# Supplementary Note: Designed Swaps in a Minibinder against YbeY

The target is the rRNA maturation RNase YbeY from a member of the Microgenomates group.

Target sequence: MVKYKTGDVGGRVFEVWLGDEKEMRELGKKWMKDDEFHEVISFPLDEIGPGPDGVWRLGDVVIYKRAKNRDFFIVHGIEHLLGRHHD

Starting binder sequence: SYSREELYEMLFELLQLILDGEGSNEELEERAREIARAAIRNNFRYLLASFMAFFAFYIEDADEEQAERFRRILAIFKKFYARSREEEEEQ

A model of the two together, with the target as the first chain:
């Protein structure tokens, strides 16, 4: 699994990672509790402040490395990271 | 009023115009204001924040001229987002 980009929303850091088919299926099985192929999976963190290294993390977005709509999945993944805080 | 899906379409249209080198700065900036206003009016503030984080990625890889266009658009999104947050906090 390869790190693609690091970004932030208001100083809270998130990372975008690219996974192959096997990695995406393993993540989907473990975290989505289904056997479907997910082209994007978001991992929000419920951090209330910076971690031990001084970085306040929002979470991670993992995208299938061969997804045709990568940019859409990036935006959608970031929105999901933020949505856990809103509801 | 715009749906989330319509805002996505407007964003990616704007992105494509910048990437293709089309449109005047004034035209692109007007499009950005329409997106930002609609996002705030429809209570999609987190979507606007997502657009801001996403556009920042393009600045890293863009040539100087395109990067300046992305920075102009990002500044507009940031202005609307910051005003929205201040107004909410004052309530």
């Amino acid at each position: 699994m390869v790190k693609y980009k690091t970004g932030d929303v208001g100083g809270r850091v998130f990372e975008v990672w690219l996974g192959d088919e096997k990695e995406m299926r393993e993540l989907g099985k473990k975290w989505m509790k289904d056997d479907e192929f997910h082209e994007v999976i978001s991992f929000p963190l419920d951090e209330i402040g910076p971690g031990p290294d001084g970085v306040w993390r929002l979470g991670d977005v993992v995208i299938y490395k061969r997804a045709k709509n990568r940019d859409f999945f990036i935006v959608h993944g970031i929105e999901h990271l933020l949505g856990r805080h809103h509801d | 009023s715009y749906s989330r899906e319509e805002l996505y379409e407007m964003l990616f249209e704007l992105l494509q115009l910048i990437l293709d080198g089309e449109g005047s700065n004034e035209e692109l900036e007007e499009r950005a204001r329409e997106i930002a206003r609609a996002a705030i009016r429809n209570n999609f503030r987190y979507l606007l924040a997502s657009f801001m984080a996403f556009f920042a990625f393009y600045i890293e890889d863009a040539d100087e001229e395109q990067a300046e266009r992305f920075r102009r658009i990002l500044a507009i999104f940031k202005k609307f987002y910051a005003r929205s947050r201040e107004e909410e906090e004052e309530q």

Every structure and every outcome below was computed by a structure prediction model; no binding was measured in an assay.

## 1. F12V, S50E, Y58I

The mutant joining F12V on binder helix 1 to S50E and Y58I on helix 3 ranked far lower than the current lead, here the starting design, which was kept. F12 had packed on target D71 and F72, S50 on I78 and E79 with an H-bond to the backbone of E79, and Y58 had packed on and H-bonded to D71. The mutant's pose was too uncertain to read new contacts. S50E probably set a negative charge near that of E79.

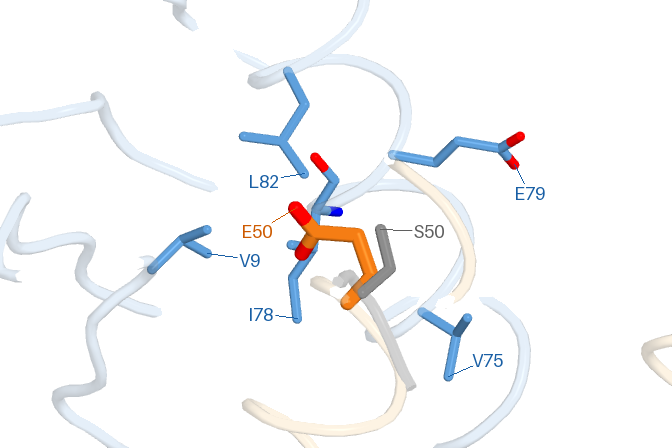
S50E in orange over the old side chain in gray, laid onto the earlier design's pose, with target V9, V75, I78, E79 and L82 in blue. Throughout, dashed lines are the polar contacts of just the one model drawn; the description keeps to bonds found in a majority of the models.

## 2. L47Y, S50V, F54L

With L47Y, S50V and F54L, all on helix 3, the mutant was far inferior by the score, and the starting design stayed in the lead. L47 had packed on E79, S50 had made the contacts described above, and F54 had packed on D71, I74 and V75. The model placed none of the new side chains reliably. Leucine is smaller than phenylalanine and lacks its ring, which may have cost contact at 54.

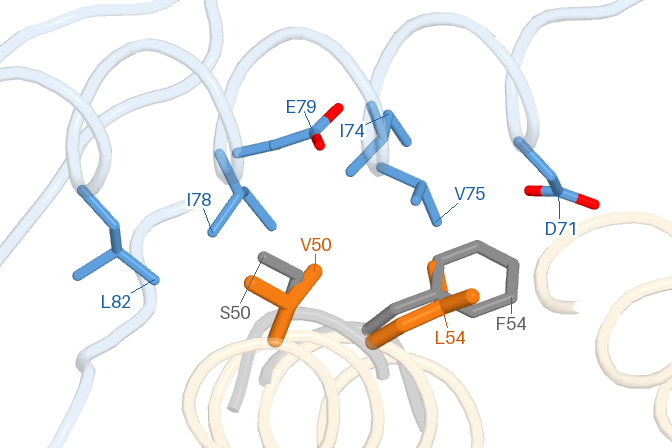
S50V and F54L, with target D71, I74, V75, I78, E79 and L82.

## 3. L47P, A49I, F57L

Swaps L47P, A49I and F57L on helix 3 were together computed to be strongly unfavorable, so none was carried forward. P47 still packed on E79, and I49 packed on V9 and L82, which A49 had only grazed. L57 kept F14 but lost F57's packing on K5, T6, G7, V16 and I74. Elsewhere Y8 gained H76, while L11 and F12 gained V75. Proline fits poorly inside a helix, a likely liability here.

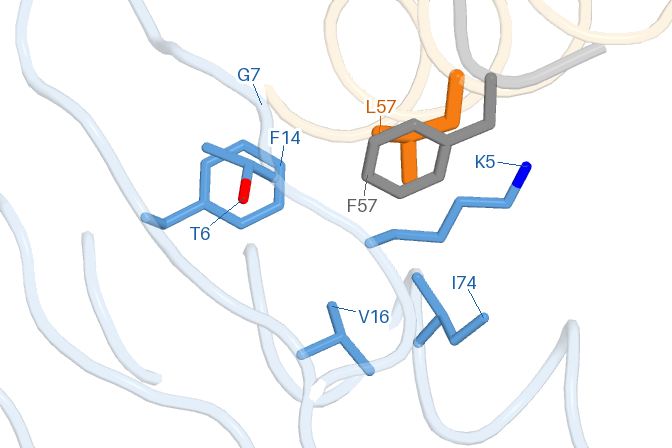
F57L, with target K5, T6, G7, F14, V16 and I74.

## 4. Y46Q, F54H, I59A

The mutant with Y46Q, F54H and I59A on helix 3 was less likely to bind, by the model, than the current lead, which did not change. The contacts do not explain this. Q46 kept its packing on L82 and added an H-bond to that residue's backbone; H54 kept D71, I74 and V75 and added an H-bond to D71. Position 59 had no steady contact before or after. F12 even gained V75, and L15 gained D71. One possible cost is histidine's greater polarity beside I74 and V75.

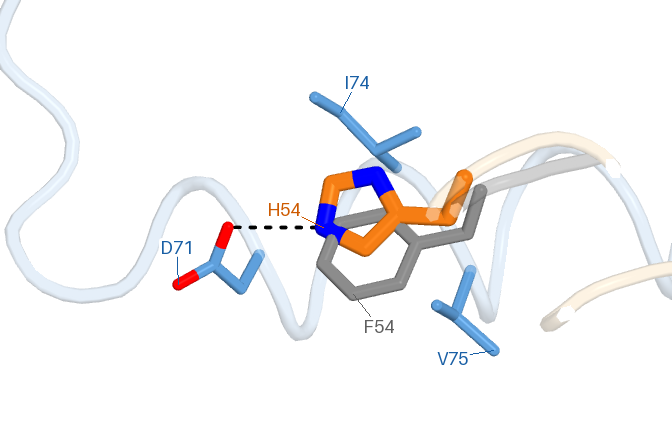
F54H, with target D71, I74 and V75.

## 5. L47I, S50V, A53V, F54V

Combining L47I, S50V, A53V and F54V on helix 3 was heavily disfavored by the calculation, and the starting design remained the lead. I47 lost E79. V50 packed on V75 and I78 but gave up E79, and V53 added I78 to A53's contact with F14. V54 only brushed D71, I74 and V75. Nearby, Y8 exchanged packing on F72 for E79, and Y46 gained E79. Valine was probably too small to fill the place of F54.

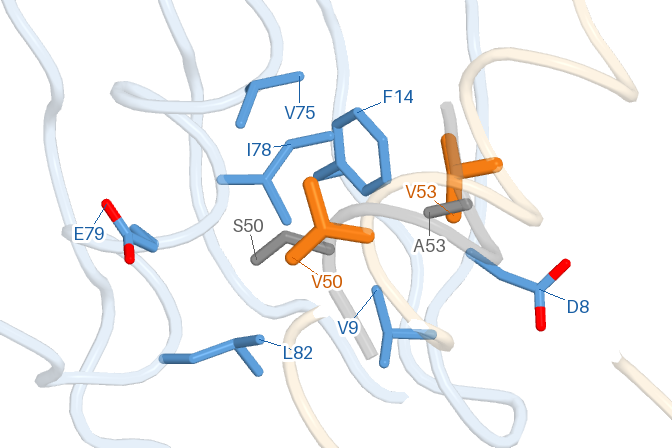
S50V and A53V, with target D8, V9, F14, V75, I78, E79 and L82.

## 6. R4H, A49L, S50V

R4H on helix 1, joined to A49L and S50V on helix 3, ranked higher than the starting design, and all three swaps were carried forward in a new current lead. H4 replaced R4's salt bridge to E79 with an H-bond, and packed on E79 and H86. L49 packed on V9. V50 lost the H-bond to the backbone of E79 but packed on V75, I78 and E79. F12 gained V75, and Y46 exchanged L82 for packing and an H-bond with E79. Larger nonpolar side chains at 49 and 50 plausibly suit V9, V75 and I78. S50V had also appeared in two lower-ranked mutants, so its partners matter.

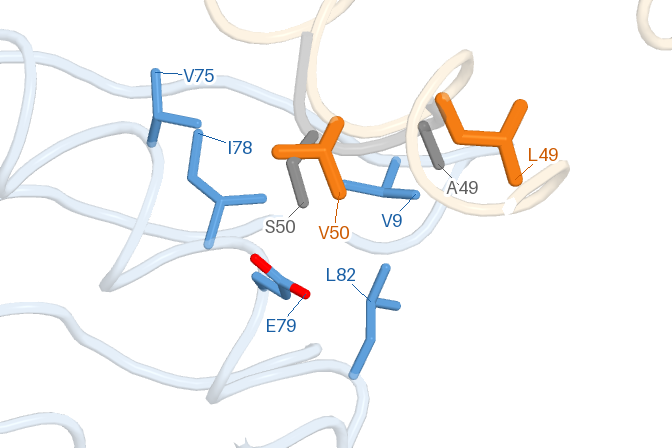
S50V and A49L, with target V9, V75, I78, E79 and L82.

## 7. F54Y, F57Y, Y58H, D61Q

Against the new lead, the mutant with F54Y, F57Y, Y58H and D61Q on helix 3 was far less likely to bind, by the model, and was dropped. The lead's F54 packed on D71, I74 and V75; F57 on K5, T6, G7, F14, V16 and I74; Y58 packed on and H-bonded to D71; and D61 formed a salt bridge with K5. No dependable pose replaced these. D61Q removed the negative charge facing K5, a probable loss.

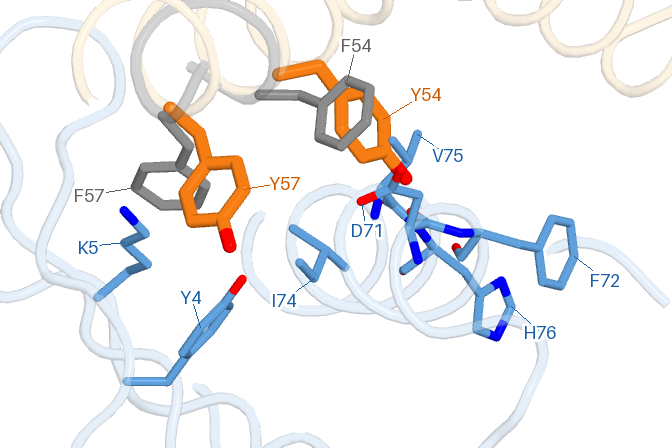
F57Y and F54Y, laid onto the earlier design's pose, with target Y4, K5, D71, F72, I74, V75 and H76.

## 8. Y8W, F12L, L49I, E60N

Y8W and F12L on helix 1, with L49I and E60N on helix 3, proved far inferior by the score, leaving the lead in place. Y8 had packed on F72, V75 and H76 and H-bonded to E79; F12 had packed on D71, F72 and V75; L49 had packed on V9; and E60 had paired with K5 in a salt bridge. The mutant's own contacts could not be trusted. Loss of the aromatic ring at 12, beside F72, may have contributed.

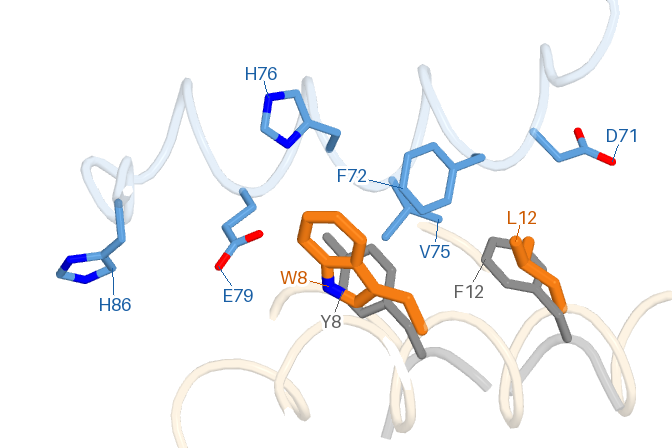
Y8W and F12L, with target D71, F72, V75, H76, E79 and H86.

## 9. F12Y, Y46W, V50A, A53S

Helix 1 swap F12Y, with Y46W, V50A and A53S on helix 3, was computed to be highly unfavorable, and the lead was retained. It put at risk F12's packing on D71, F72 and V75, Y46's packing on E79 and R84 and H-bond to E79, V50's packing on V75, I78 and E79, and A53's contact with F14. The prediction settled on no clear replacement. Alanine offers less nonpolar surface than valine to V75 and I78, a possible weakness.

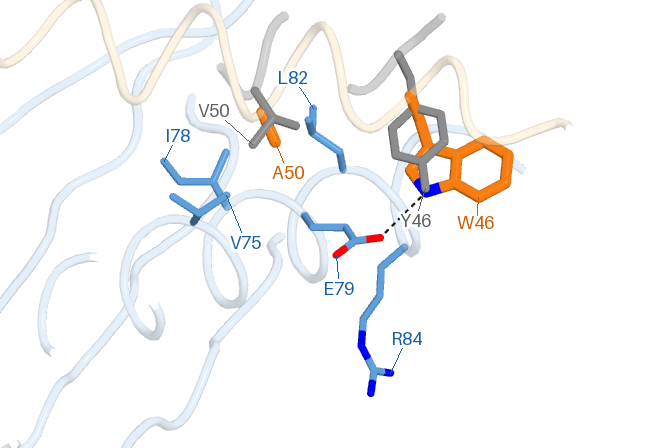
Y46W and V50A, with target V75, I78, E79, L82 and R84.

## 10. Y8L, L11F, E90A

The mutant carrying Y8L and L11F on helix 1 and E90A on helix 4 ranked lower than the current lead, which stood. L8 kept packing on H76 but lost F72, V75 and the H-bond to E79. L11 had only grazed V75, and F11 found no steady partner; position 90 never had one. H4 also lost its packing on E79, and F51 lost V75. Leucine cannot make a side-chain H-bond to E79, which probably hurt.

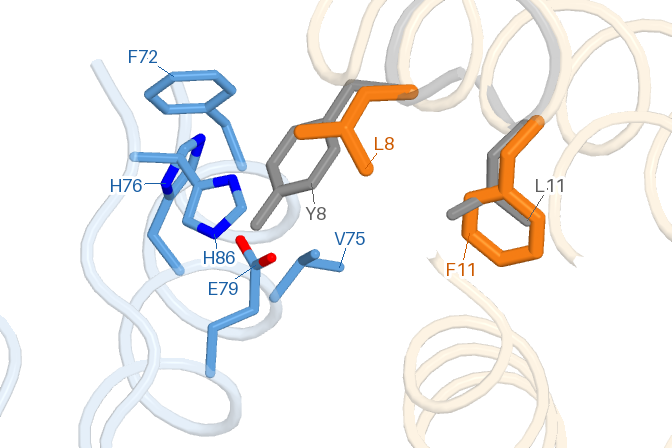
Y8L and L11F, with target F72, V75, H76, E79 and H86.

## 11. H4F, L11Y, F57V

H4F and L11Y on helix 1, with F57V on helix 3, were as a set strongly disfavored by the calculation, and the lead held. At stake were H4's H-bond to E79 and packing on E79 and H86, L11's slight touch on V75, and F57's broad packing around K5, F14 and I74. The new arrangement was too unsure to interpret. Phenylalanine at 4 cannot form a side-chain H-bond to E79, one likely cost.

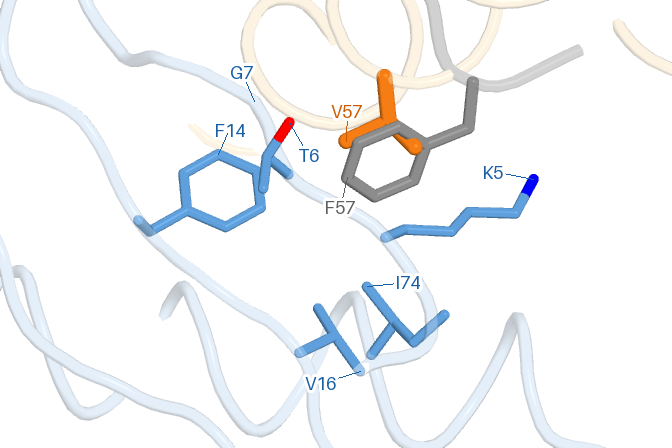
F57V, with target K5, T6, G7, F14, V16 and I74.

## 12. F12M, L15M, F57I

F12M and L15M on helix 1, together with F57I on helix 3, gave a mutant inferior by the score to the current lead, so none was kept. M12 held D71 and F72 but lost V75; M15, like L15, only skimmed D71. I57 kept K5 and F14 but lost T6, G7, V16 and I74. L11 gained V75, A53 gained I78 and Y58 gained K5, while H4 lost H86 and L49 lost V9. Methionine has no aromatic ring to set beside F72, a possible drawback.

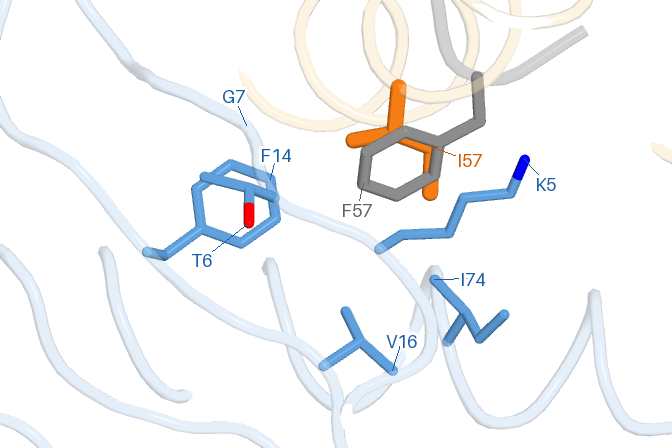
F57I, with target K5, T6, G7, F14, V16 and I74.

## 13. Y46Q, F57L, Y58K, E60Q

The helix 3 mutant with Y46Q, F57L, Y58K and E60Q was favored by the calculation over the current lead, and all four swaps were carried forward. Q46 gave up E79 and R84 for L82. L57 packed only on K5 and F14, with a backbone H-bond to K5. K58 kept its packing on D71 and replaced the H-bond with a salt bridge. Q60 exchanged its salt bridge with K5 for an H-bond to the backbone of T6. A53 gained I78, and H4 lost H86. The positive charge of K58 probably suits negative D71. Y46Q and F57L had each appeared in a lower-ranked mutant, so neither can be credited alone.

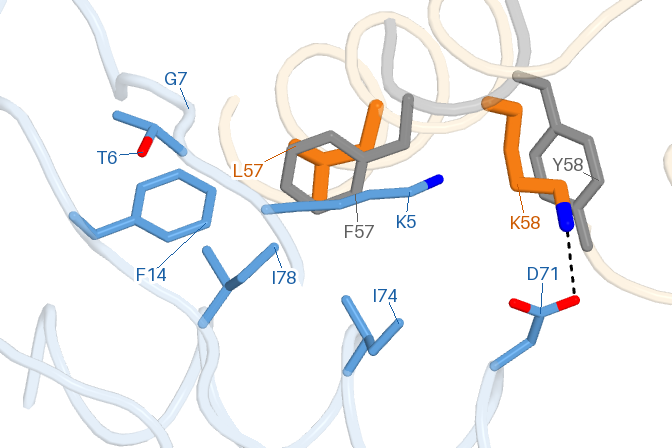
F57L and Y58K, with target K5, T6, G7, F14, D71, I74 and I78.

## 14. F51D, F54Y, L57M, Y81R

Set against this newer lead, F51D, F54Y and L57M on helix 3 with Y81R on helix 4 ranked far lower, and the lead was unchanged. D51 lost V75. Y54 kept D71, I74 and V75 and added an H-bond to D71; M57 added I74 to K5 and F14 but lost the backbone H-bond. Position 81 touched nothing steadily in either design. Y8 exchanged F72 for packing on H76 and E79, H4 lost packing on E79, and K58 lost packing on D71. A charged aspartate is probably a poor replacement for phenylalanine beside V75.

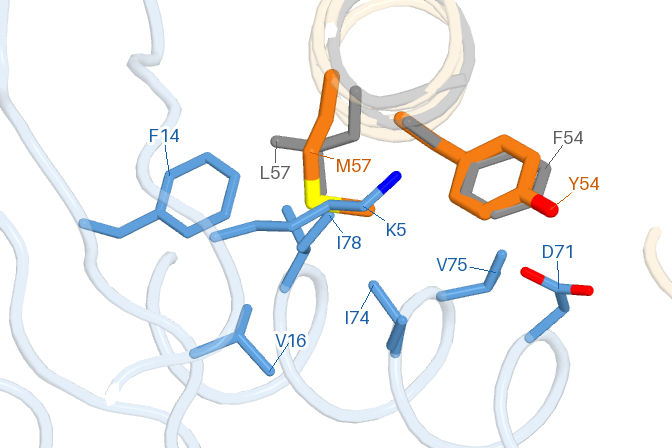
L57M and F54Y, with target K5, F14, V16, D71, I74, V75 and I78.

## 15. F12I, F51Y, K58P, D61E

F12I on helix 1 with F51Y, K58P and D61E on helix 3 was much less likely to bind, by the model, and the lead stayed put. I12 and Y51 both lost V75. P58 merely brushed K5, while E61 preserved the salt bridge with K5. E5 gained an H-bond to H76, and Y8 gained packing on H76 and E79 but lost F72. H4 lost packing on E79, and Q46 lost L82. Uncharged proline could not replace K58's salt bridge with D71, a likely penalty.

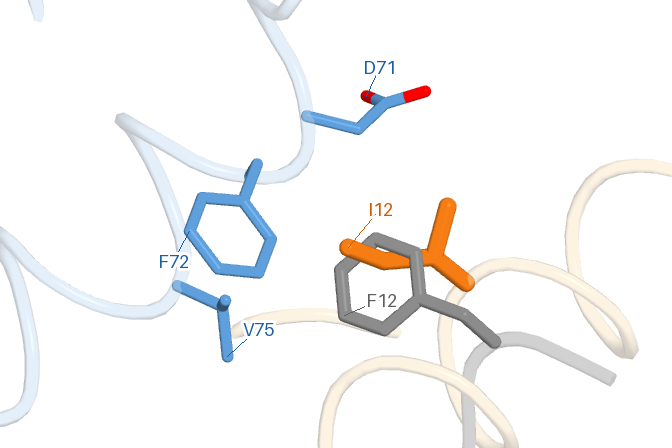
F12I, with target D71, F72 and V75.

## 16. F12V, V50F, Y81N

The mutant with F12V on helix 1, V50F on helix 3 and Y81N on helix 4 was computed to be far less favorable than the lead, which was kept. F12 had packed on D71, F72 and V75, and V50 on V75, I78 and E79; Y81 had no steady contact. The predicted placement was too doubtful to show what followed. Phenylalanine is much larger than valine and may have been crowded at 50.

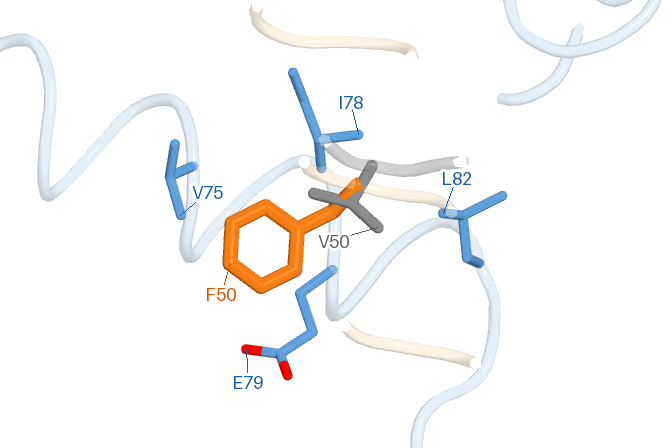
V50F, with target V75, I78, E79 and L82.

## 17. F12L, Q60V, D61E

F12L on helix 1, with Q60V and D61E on helix 3, came out far inferior by the score, and no swap was adopted. L12 held only F72, and V60 lost the H-bond to the backbone of T6. E61 kept the salt bridge with K5 and packed on it too. Y8 gained H76 and L15 gained D71, but K58 lost its packing on D71. Valine's nonpolar side chain cannot H-bond to T6, which may be part of the cost.

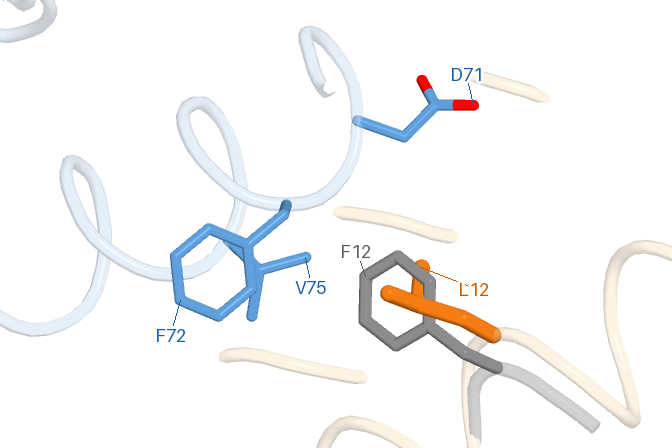
F12L, with target D71, F72 and V75.

## 18. H4R, F12K, A53M, F54T

H4R and F12K on helix 1, with A53M and F54T on helix 3, were jointly disfavored by a wide margin in the calculation, so the lead survived. The swaps replaced H4, which H-bonded to and packed on E79; F12, on D71, F72 and V75; A53, on F14 and I78; and F54, on D71, I74 and V75. No firm pose emerged. Charged lysine is probably a poor match for F72 and V75.

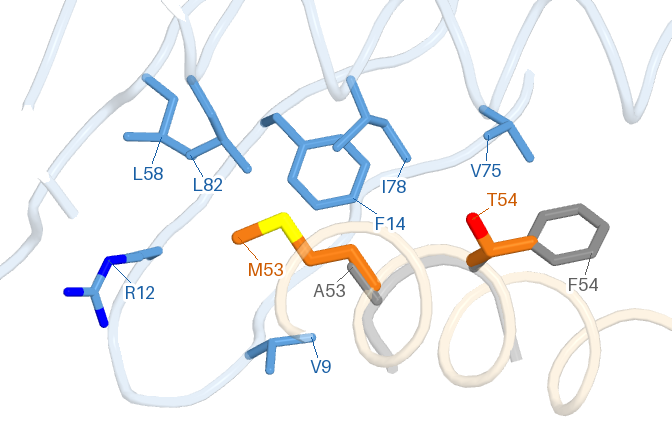
A53M and F54T, with target V9, R12, F14, L58, V75, I78 and L82.

## 19. F12R, F54S, Y81H

The mutant pairing F12R on helix 1 with F54S on helix 3 and Y81H on helix 4 ranked far lower than the current lead, which was not replaced. R12 kept F72 but lost D71 and V75, and S54 only grazed V75 and I78. Position 81 again lacked a steady contact. Y8 gained packing on H76 and E79, and L11 gained V75. Small, polar serine probably covers the nonpolar surface poorly.

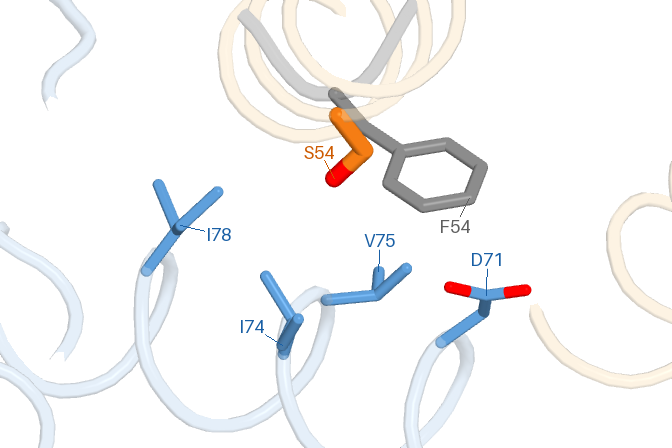
F54S, with target D71, I74, V75 and I78.

## The best design

The best design overall was the lead set by mutant 13, carrying R4H, Y46Q, A49L, S50V, F57L, Y58K and E60Q. It was computed to be far more favorable than the starting design.

Final binder sequence: SYSHEELYEMLFELLQLILDGEGSNEELEERAREIARAAIRNNFRQLLLVFMAFFALKIQDADEEQAERFRRILAIFKKFYARSREEEEEQ

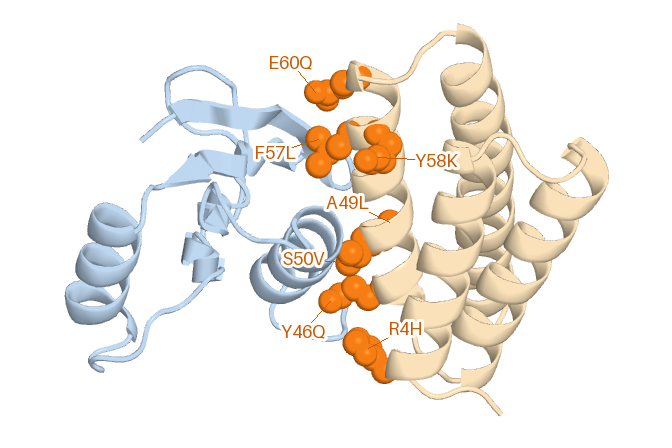
The whole final complex, with the target in pale blue, the binder in pale orange and the side chains that differ from the start as orange spheres.

## What this target wants from a binder

The predictions favor two binder helices against the target helix holding D71 to L82, with helix 3 also reaching the strand residues K5, T6, V9 and F14.

Phenylalanine is favored at 12 and 54. Every replacement tried at either ranked lower, whether aliphatic, polar or tyrosine, though always alongside other swaps. Y8, which packs and H-bonds, also outranked its leucine and tryptophan versions. F51 is best left nonpolar, facing V75.

At 49 and 50, leucine and valine are favored against V9, V75 and I78; alanine and phenylalanine at 50 came in lower-ranked mutants. Small A53 is the safer choice near F14 and I78. Leucine at 57 served in the best design but failed in other company, so it depends on its surroundings.

Polar side chains belong at the edges: H4 toward E79, K58 toward D71, Q60 toward the backbone of T6 and D61 toward K5. Glutamate at 61 kept its salt bridge, yet both mutants containing it ranked far lower, for reasons that remain unresolved.

The predictions advise against negative charge at 50 or 51, proline at 47 or 58, and small or charged replacements for F12 and F54. Because swaps were tested in groups, these are leanings rather than proven rules.